# An antibody Fv against the lichenan-specific phosphotransferase enzyme IIA component

Target sequence, from Bacillota (possibly a single domain): MEEVLMEIIANAGSARSKAMESIVKVKNGHSELAKNSIEEANTFLEKAYNVQTKLIQDEVAGNKTELNLLMVHAQDHLMNAMTVRDLAEEIVEIYERFS

Starting Fv: VH: EVQLQESGPSLVKPSQTLSLTCSVTGDSITDGLWSWIRKFPGNKLEYMGYINDEGKTYYHPSLKSRISITRDTSKNQYYLQLNSVTTEDTATYYCARGSLKYWGQGTSVTVSS VL: DIVLTQSPATLSVTPGDSVSLSCRASQSVRLSLHWYQQKSHESPRLLIKYADILMSGIPSRFSGSGSGTDFTLSINSVETEDFGMYFCQQSRTTLKTFGGGTKLEIK

In silico complex, binder last:
Amino acid sequence: MEEVLMEIIANAGSARSKAMESIVKVKNGHSELAKNSIEEANTFLEKAYNVQTKLIQDEVAGNKTELNLLMVHAQDHLMNAMTVRDLAEEIVEIYERFS
Amino acid sequence: EVQLQESGPSLVKPSQTLSLTCSVTGDSITDGLWSWIRKFPGNKLEYMGYINDEGKTYYHPSLKSRISITRDTSKNQYYLQLNSVTTEDTATYYCARGSLKYWGQGTSVTVSS
Amino acid sequence: DIVLTQSPATLSVTPGDSVSLSCRASQSVRLSLHWYQQKSHESPRLLIKYADILMSGIPSRFSGSGSGTDFTLSINSVETEDFGMYFCQQSRTTLKTFGGGTKLEIK
């Protein structure tokens, strides 16, 4: 269980890092590299989603898991990374069109 | 001021490997995203893939088993290698910078016995 | 894979006519749709980026519109140098795709 939750945190962290890199790249005039970084962020998010989806499917099937702070922490990292990625994508589009 | 120039053979036999070079001037290939595109007889364009600033490559799924894009940053060149070619790989091959504003002249490659 | 469908495949016109070329995407590309002109034995030339931004040096008779899945390239009063192939291209993904093209021809 702890190893699975750490996998979510690690992939979410990598996704957030790549999303923030995309903003730096587009501010420096590298819009295609910025989009490439967002696609890398999406790959990390997909890995974290696959792990989370499996946990949800197990709970729906009656294999309940006790809630702990590490699970809440993992979910927070995933949600934050998704939000940062979504906003980074919007920022890149603004720069592409209006710069 | 960015300029791209393709070079390589104009004729390749079936089952052989097509190898092309793109020479870039006016910009460093470590600054940006660098692409290969081809145009078939009949005016169909296909985006083949790219190499990014970290040297990581991304390929069209239909070519993934046969394509390789590499670079030599000291020569400011990047390369296309397409294995096991058939007559259906006959096309004009272009190199282009990532936004596809800057294109090479294109090089015509015929795959024929 | 994002498929771009251009119509018509061929457009036959007289110089001075105004025309519209269509590009439809299989899913939303938002504003990441670009238009190219290619004449015989030349490399493609970027006309319009991001749906409606005219590139420097392109005549003002060219314009673009649309968003999401439906896009239009318009040419007001076609000139003889405008005949050739026109392609749309999406950059919503880094592995780009092109439309099948519209041939703009005389008569």

The site was mostly helical and rich in glutamate (E32, E39, E40, E89, E90, E93, E96), with K35 and R97 providing positive charge and H30 sitting in a loop. The heavy chain lay against E32, L33, N36 and E40, while the light chain reached from K35 and E39 to the E89–R97 stretch.

Antibody residues carry H: or L: and are numbered sequentially along each chain; target residues have no prefix. All structures and binding outcomes here were computed by a model, not measured. Each round was built on and compared with the working design, the best one up to that point.

## CDR-H2, CDR-L3 and the E39–E40 patch

Round 1, H:E54Y + L:T93L + L:T94S, left predicted affinity about the same, and the working design stayed. H:Y54 replaced a salt bridge to K18 and unfavorable proximity to E21 and E40 with packing and a hydrogen bond on E40. L:S94 kept the hydrogen bonds to E39 and added one to the N36 backbone, but lost threonine's packing; L:L93 only grazed the target. H:D53 gained a salt bridge to K25 while H:K56 lost its own to E40, so gains and losses may have cancelled.

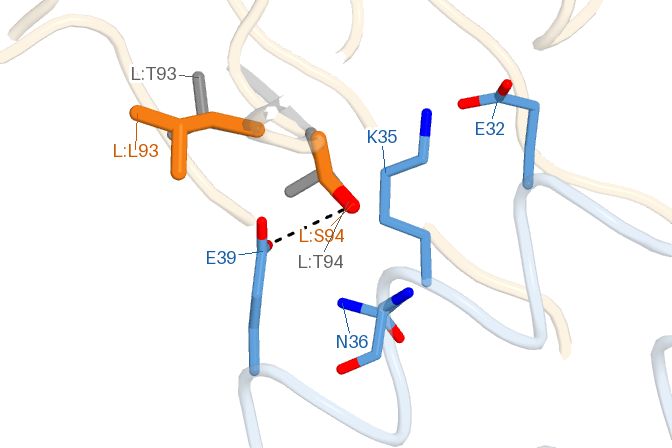
L:T94S and L:T93L near E32, K35, N36 and E39, with old side chains gray, new ones orange and target residues blue. Each close-up shows one of several predicted models, with close polar atoms joined by dashes; a bond that most other predictions lack is treated as absent in the text.

## CDR-H3 and the light-chain salt bridges

In round 2, H:G98K + L:D52S came out far behind in the prediction and was dropped. H:G98 had only brushed E32, whereas L:D52 had formed a salt bridge with R97 that serine cannot make. The model found no reliable pose, and the two effects could not be separated.

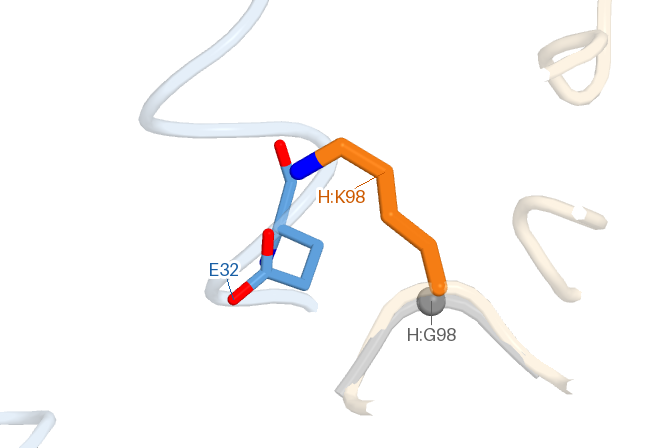
H:G98K beside E32, with the variant laid onto the earlier design's pose.

Predicted affinity was much lower for L:R30Y in round 3, and it was not kept. The CDR-L1 arginine had bridged to both E90 and E93, and with tyrosine the binding mode became uncertain. This acidic pair probably needed a positive partner.

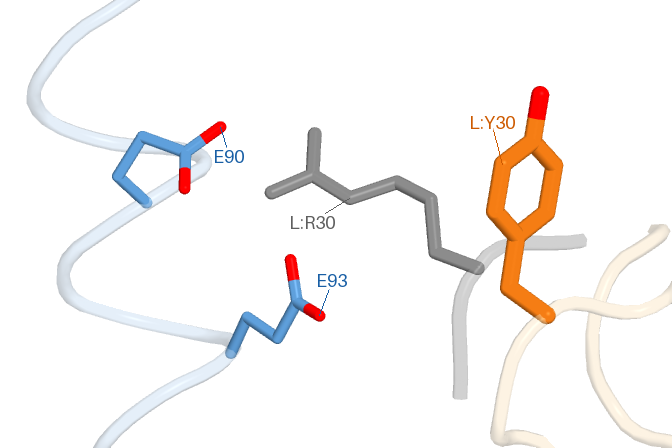
L:R30Y with E90 and E93.

## The H30 loop, E96 and N36

Round 4, H:D31I + H:S99A + L:Y50V, was predicted to stabilize the complex and became the working design. In CDR-H1, H:I31 packed against H30, which the aspartate had hardly reached. In CDR-L2, L:V50 gave up tyrosine's hydrogen bond to E96 but packed on both E96 and R97 and kept the backbone bond to R97. H:A99, like the serine, only skimmed E32. Elsewhere, H:D53 paired with K25, L:K49 bonded to the target's S99 backbone, and L:K96 packed on E32. Closer packing may have helped, though no single mutation could be credited.

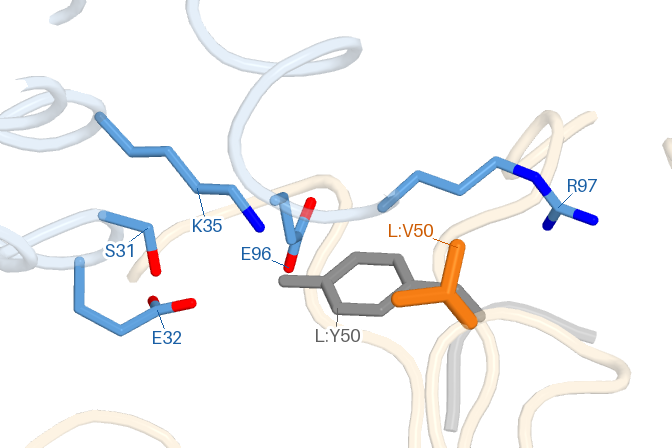
L:Y50V among S31, E32, K35, E96 and R97.

H:G32D + H:Y50W came out ahead in the prediction in round 5, and both were carried forward. H:D32 packed on H30, where glycine had made only glancing contact, and H:I31 exchanged its H30 packing for a backbone hydrogen bond. H:W50 lost tyrosine's hydrogen bond to N36 but still packed there, perhaps aided by its broader ring. The pair prevailed despite losing the H:D53–K25 bridge and the packing of H:Y58 on N36.

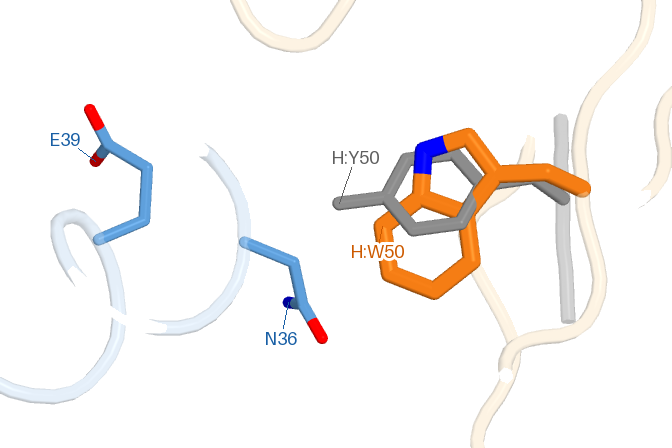
H:Y50W next to N36 and E39.

## Around K35, E32 and L33

Round 6 tested L:S91D, which was predicted to destabilize the complex and was set aside. The CDR-L3 serine had hydrogen-bonded to K35 through both backbone and side chain. Aspartate made a salt bridge to K35 but also sat close to E32 and E96, and L:V50 lost its backbone bond to R97. Repulsion from those glutamates plausibly outweighed the new ion pair.

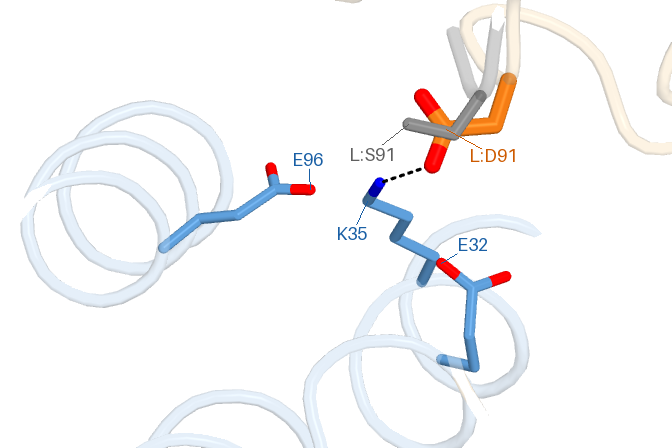
L:S91D with E32, K35 and E96.

For H:D32G + H:D53Y, in round 7, predicted affinity was far lower, so the working design stood. The aspartates had packed on H30 and L33 respectively, and the variant had no dependable pose. Glycine at H:32 had been compatible with earlier designs, which cast suspicion on the bulky tyrosine without isolating it.

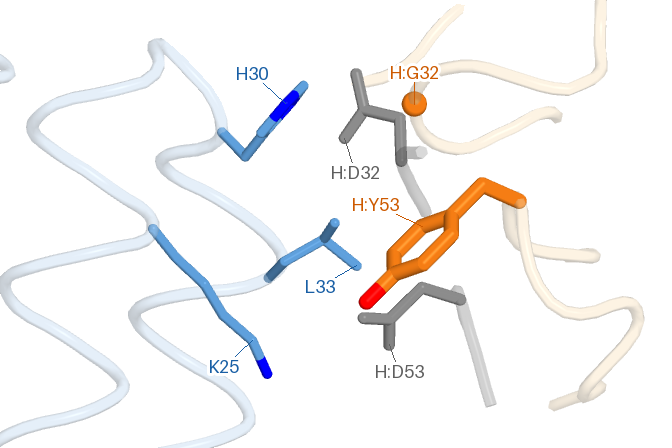
H:D53Y and H:D32G near K25, H30 and L33.

In round 8, H:L33N fell behind in the prediction and was discarded. The leucine had packed on E32 and the target's L33. Asparagine kept only the E32 contact and hydrogen-bonded to N36, while H:N52 lost its own bond to N36 and H:D32 its packing on H30. In effect, a hydrophobic contact seemed to have been spent on changing N36's partner.

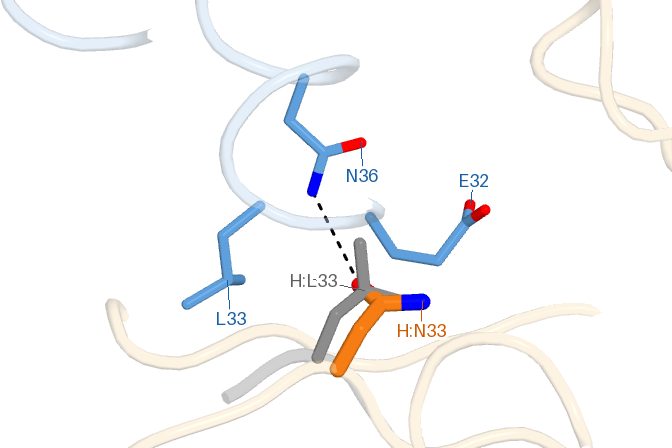
H:L33N with the target's E32, L33 and N36.

H:G98Y, round 9, was predicted to destabilize the complex severely and was not adopted. No trustworthy pose emerged. Since the glycine had made so little contact with E32, the likelier explanation was a lack of room for the ring, or a CDR-H3 conformation that needed glycine.

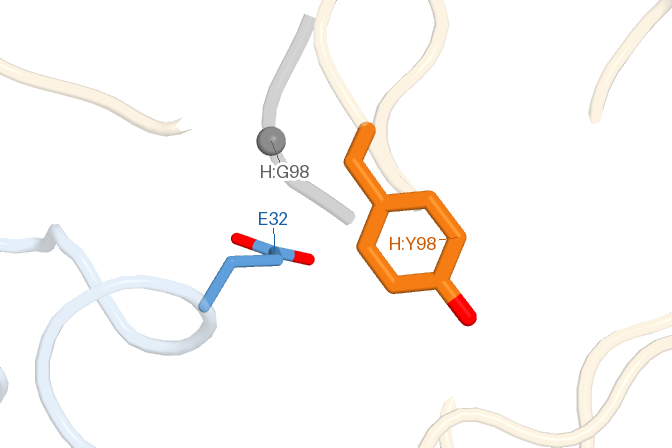
H:G98Y beside E32.

## The E93–R97 stretch

Round 10, L:S32Y + L:D52I, gave lower predicted affinity and was dropped. L:Y32 packed on E93 and E96, where serine had merely grazed K35 and E96, and L:L31 gained packing on R97. However, L:I52 reduced the R97 salt bridge to packing, L:V50 lost its backbone bond, and L:K96 came close to the like-charged K35. The added packing apparently did not repay these polar costs.

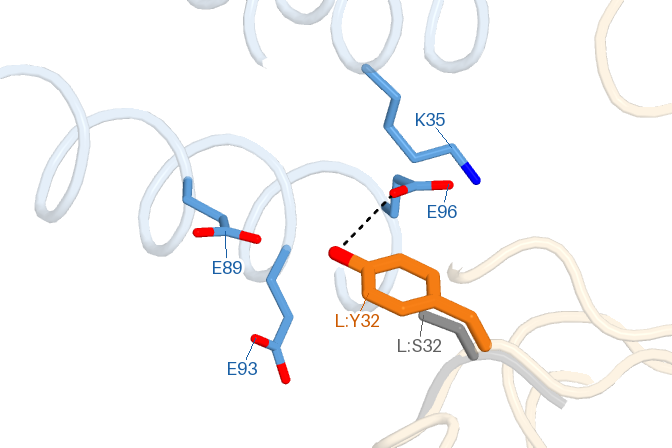
L:S32Y with K35, E89, E93 and E96.

L:D52W alone came out well behind in the prediction in round 11, leaving the working design in place. Tryptophan packed on R97, but the salt bridge disappeared, along with the L:V50 backbone bond. This suggested that R97 was better served by a small counter-charge than by a large ring.

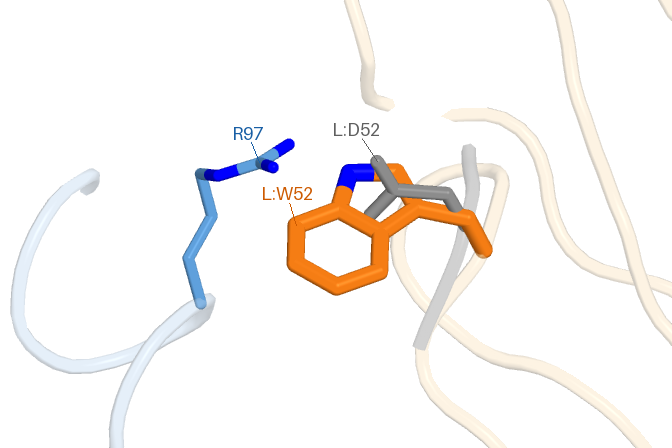
L:D52W against R97.

## CDR-H1 and neighboring loops

In round 12, H:D32Y + L:R30Q + L:D52W was predicted to destabilize the complex greatly and was rejected. It replaced an aspartate that packed on H30 and removed the charges paired with E90, E93 and R97, and the model could not place it reliably. L:D52W had been costly by itself, so little could be learned about the other two.

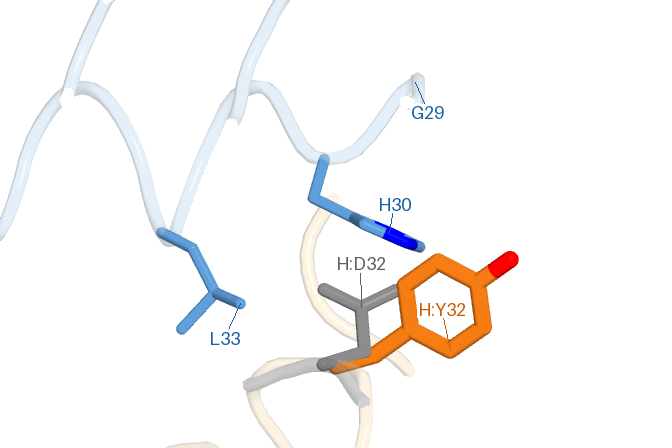
H:D32Y near G29, H30 and L33, with the variant laid onto the earlier design's pose.

Predicted affinity was also much lower in round 13, with H:D32E + H:G98D, and neither was kept. H:E32 retained packing on H30 and added a hydrogen bond, H:D98 hardly touched the target's E32, and L:S91 lost its backbone bond to K35. These contacts did not explain so large a drop, although every replacement of H:G98 had now appeared in a variant that fared badly.

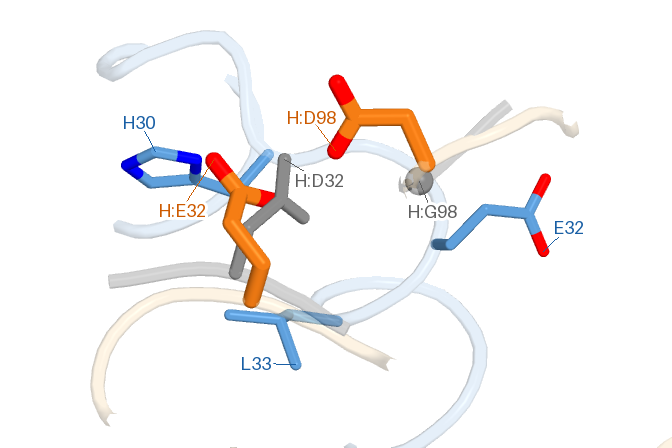
H:D32E and H:G98D with the target's H30, E32 and L33.

## CDR-H2 and the light-chain framework

Round 14, H:D53N + L:K49Y, came out behind in the prediction and was not retained. H:N53 packed on L33 as aspartate had. The framework lysine had hydrogen-bonded to the backbone of E96 and S99; tyrosine instead bonded to S31 and E96 and packed on E96, while L:L31 gained packing on R97. The contacts offered no clear cause, though losing a positive charge near this acidic surface may have mattered.

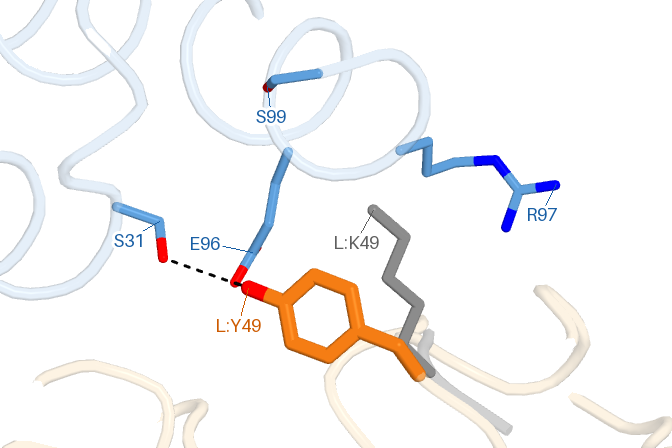
L:K49Y among S31, E96, R97 and S99.

With H:Y58G, in round 15, predicted affinity was higher, and this became the working design. Neither the tyrosine, by this stage, nor the glycine held a steady target contact. L:T94 regained packing on K35 and N36 and its backbone bond to E39, while H:D32 lost its packing on H30. The benefit was probably indirect, with removal of the ring letting CDR-L3 settle.

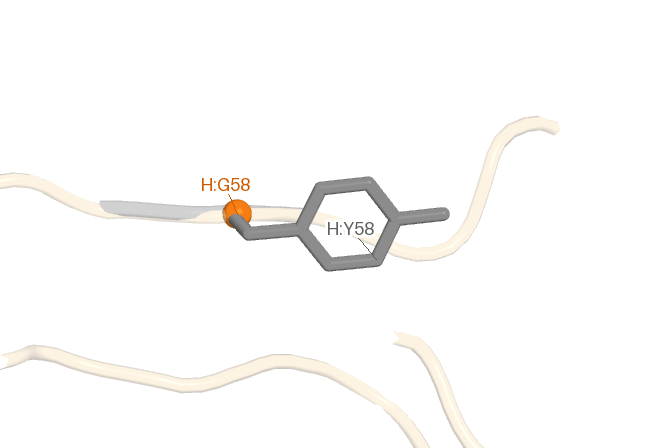
H:Y58G, with no target residue close enough to be drawn.

## The interface as a whole

The best design carried H:D31I + H:G32D + H:Y50W + H:Y58G + H:S99A + L:Y50V. It came out far ahead of the start in the prediction, with a confidently modelled interface.

Its sequence: VH: EVQLQESGPSLVKPSQTLSLTCSVTGDSITIDLWSWIRKFPGNKLEYMGWINDEGKTGYHPSLKSRISITRDTSKNQYYLQLNSVTTEDTATYYCARGALKYWGQGTSVTVSS VL: DIVLTQSPATLSVTPGDSVSLSCRASQSVRLSLHWYQQKSHESPRLLIKVADILMSGIPSRFSGSGSGTDFTLSINSVETEDFGMYFCQQSRTTLKTFGGGTKLEIK

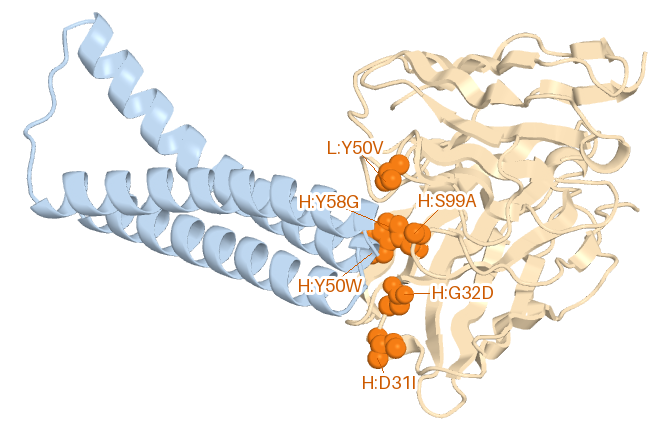
The whole final complex, with the target pale blue, the binder pale orange and side chains that differ from the start as orange spheres.

The predictions favored complementary charges on the E89–R97 stretch, especially arginine at L:30 for E90 and E93 and aspartate at L:52 for R97. L:R92–E89, L:K96–E32 and H:K56–E40 also persisted, though they were never mutated. Around K35 and E39, the preferred design used small, neutral hydroxyl residues, L:S91 and L:T94, with H:N52 bonding to N36.

Hydrophobic packing was favored at H:L33, against E32 and L33. H:I31 on H30, H:W50 on N36 and L:V50 on E96 and R97 added more, though each arrived with other mutations. Glycine was preferred at H:98 and, in this background, at H:58. The predictions argued against replacing H:G98, putting an acid at L:91 between E32 and E96, and trading the salt bridges at L:30 or L:52 for bulk.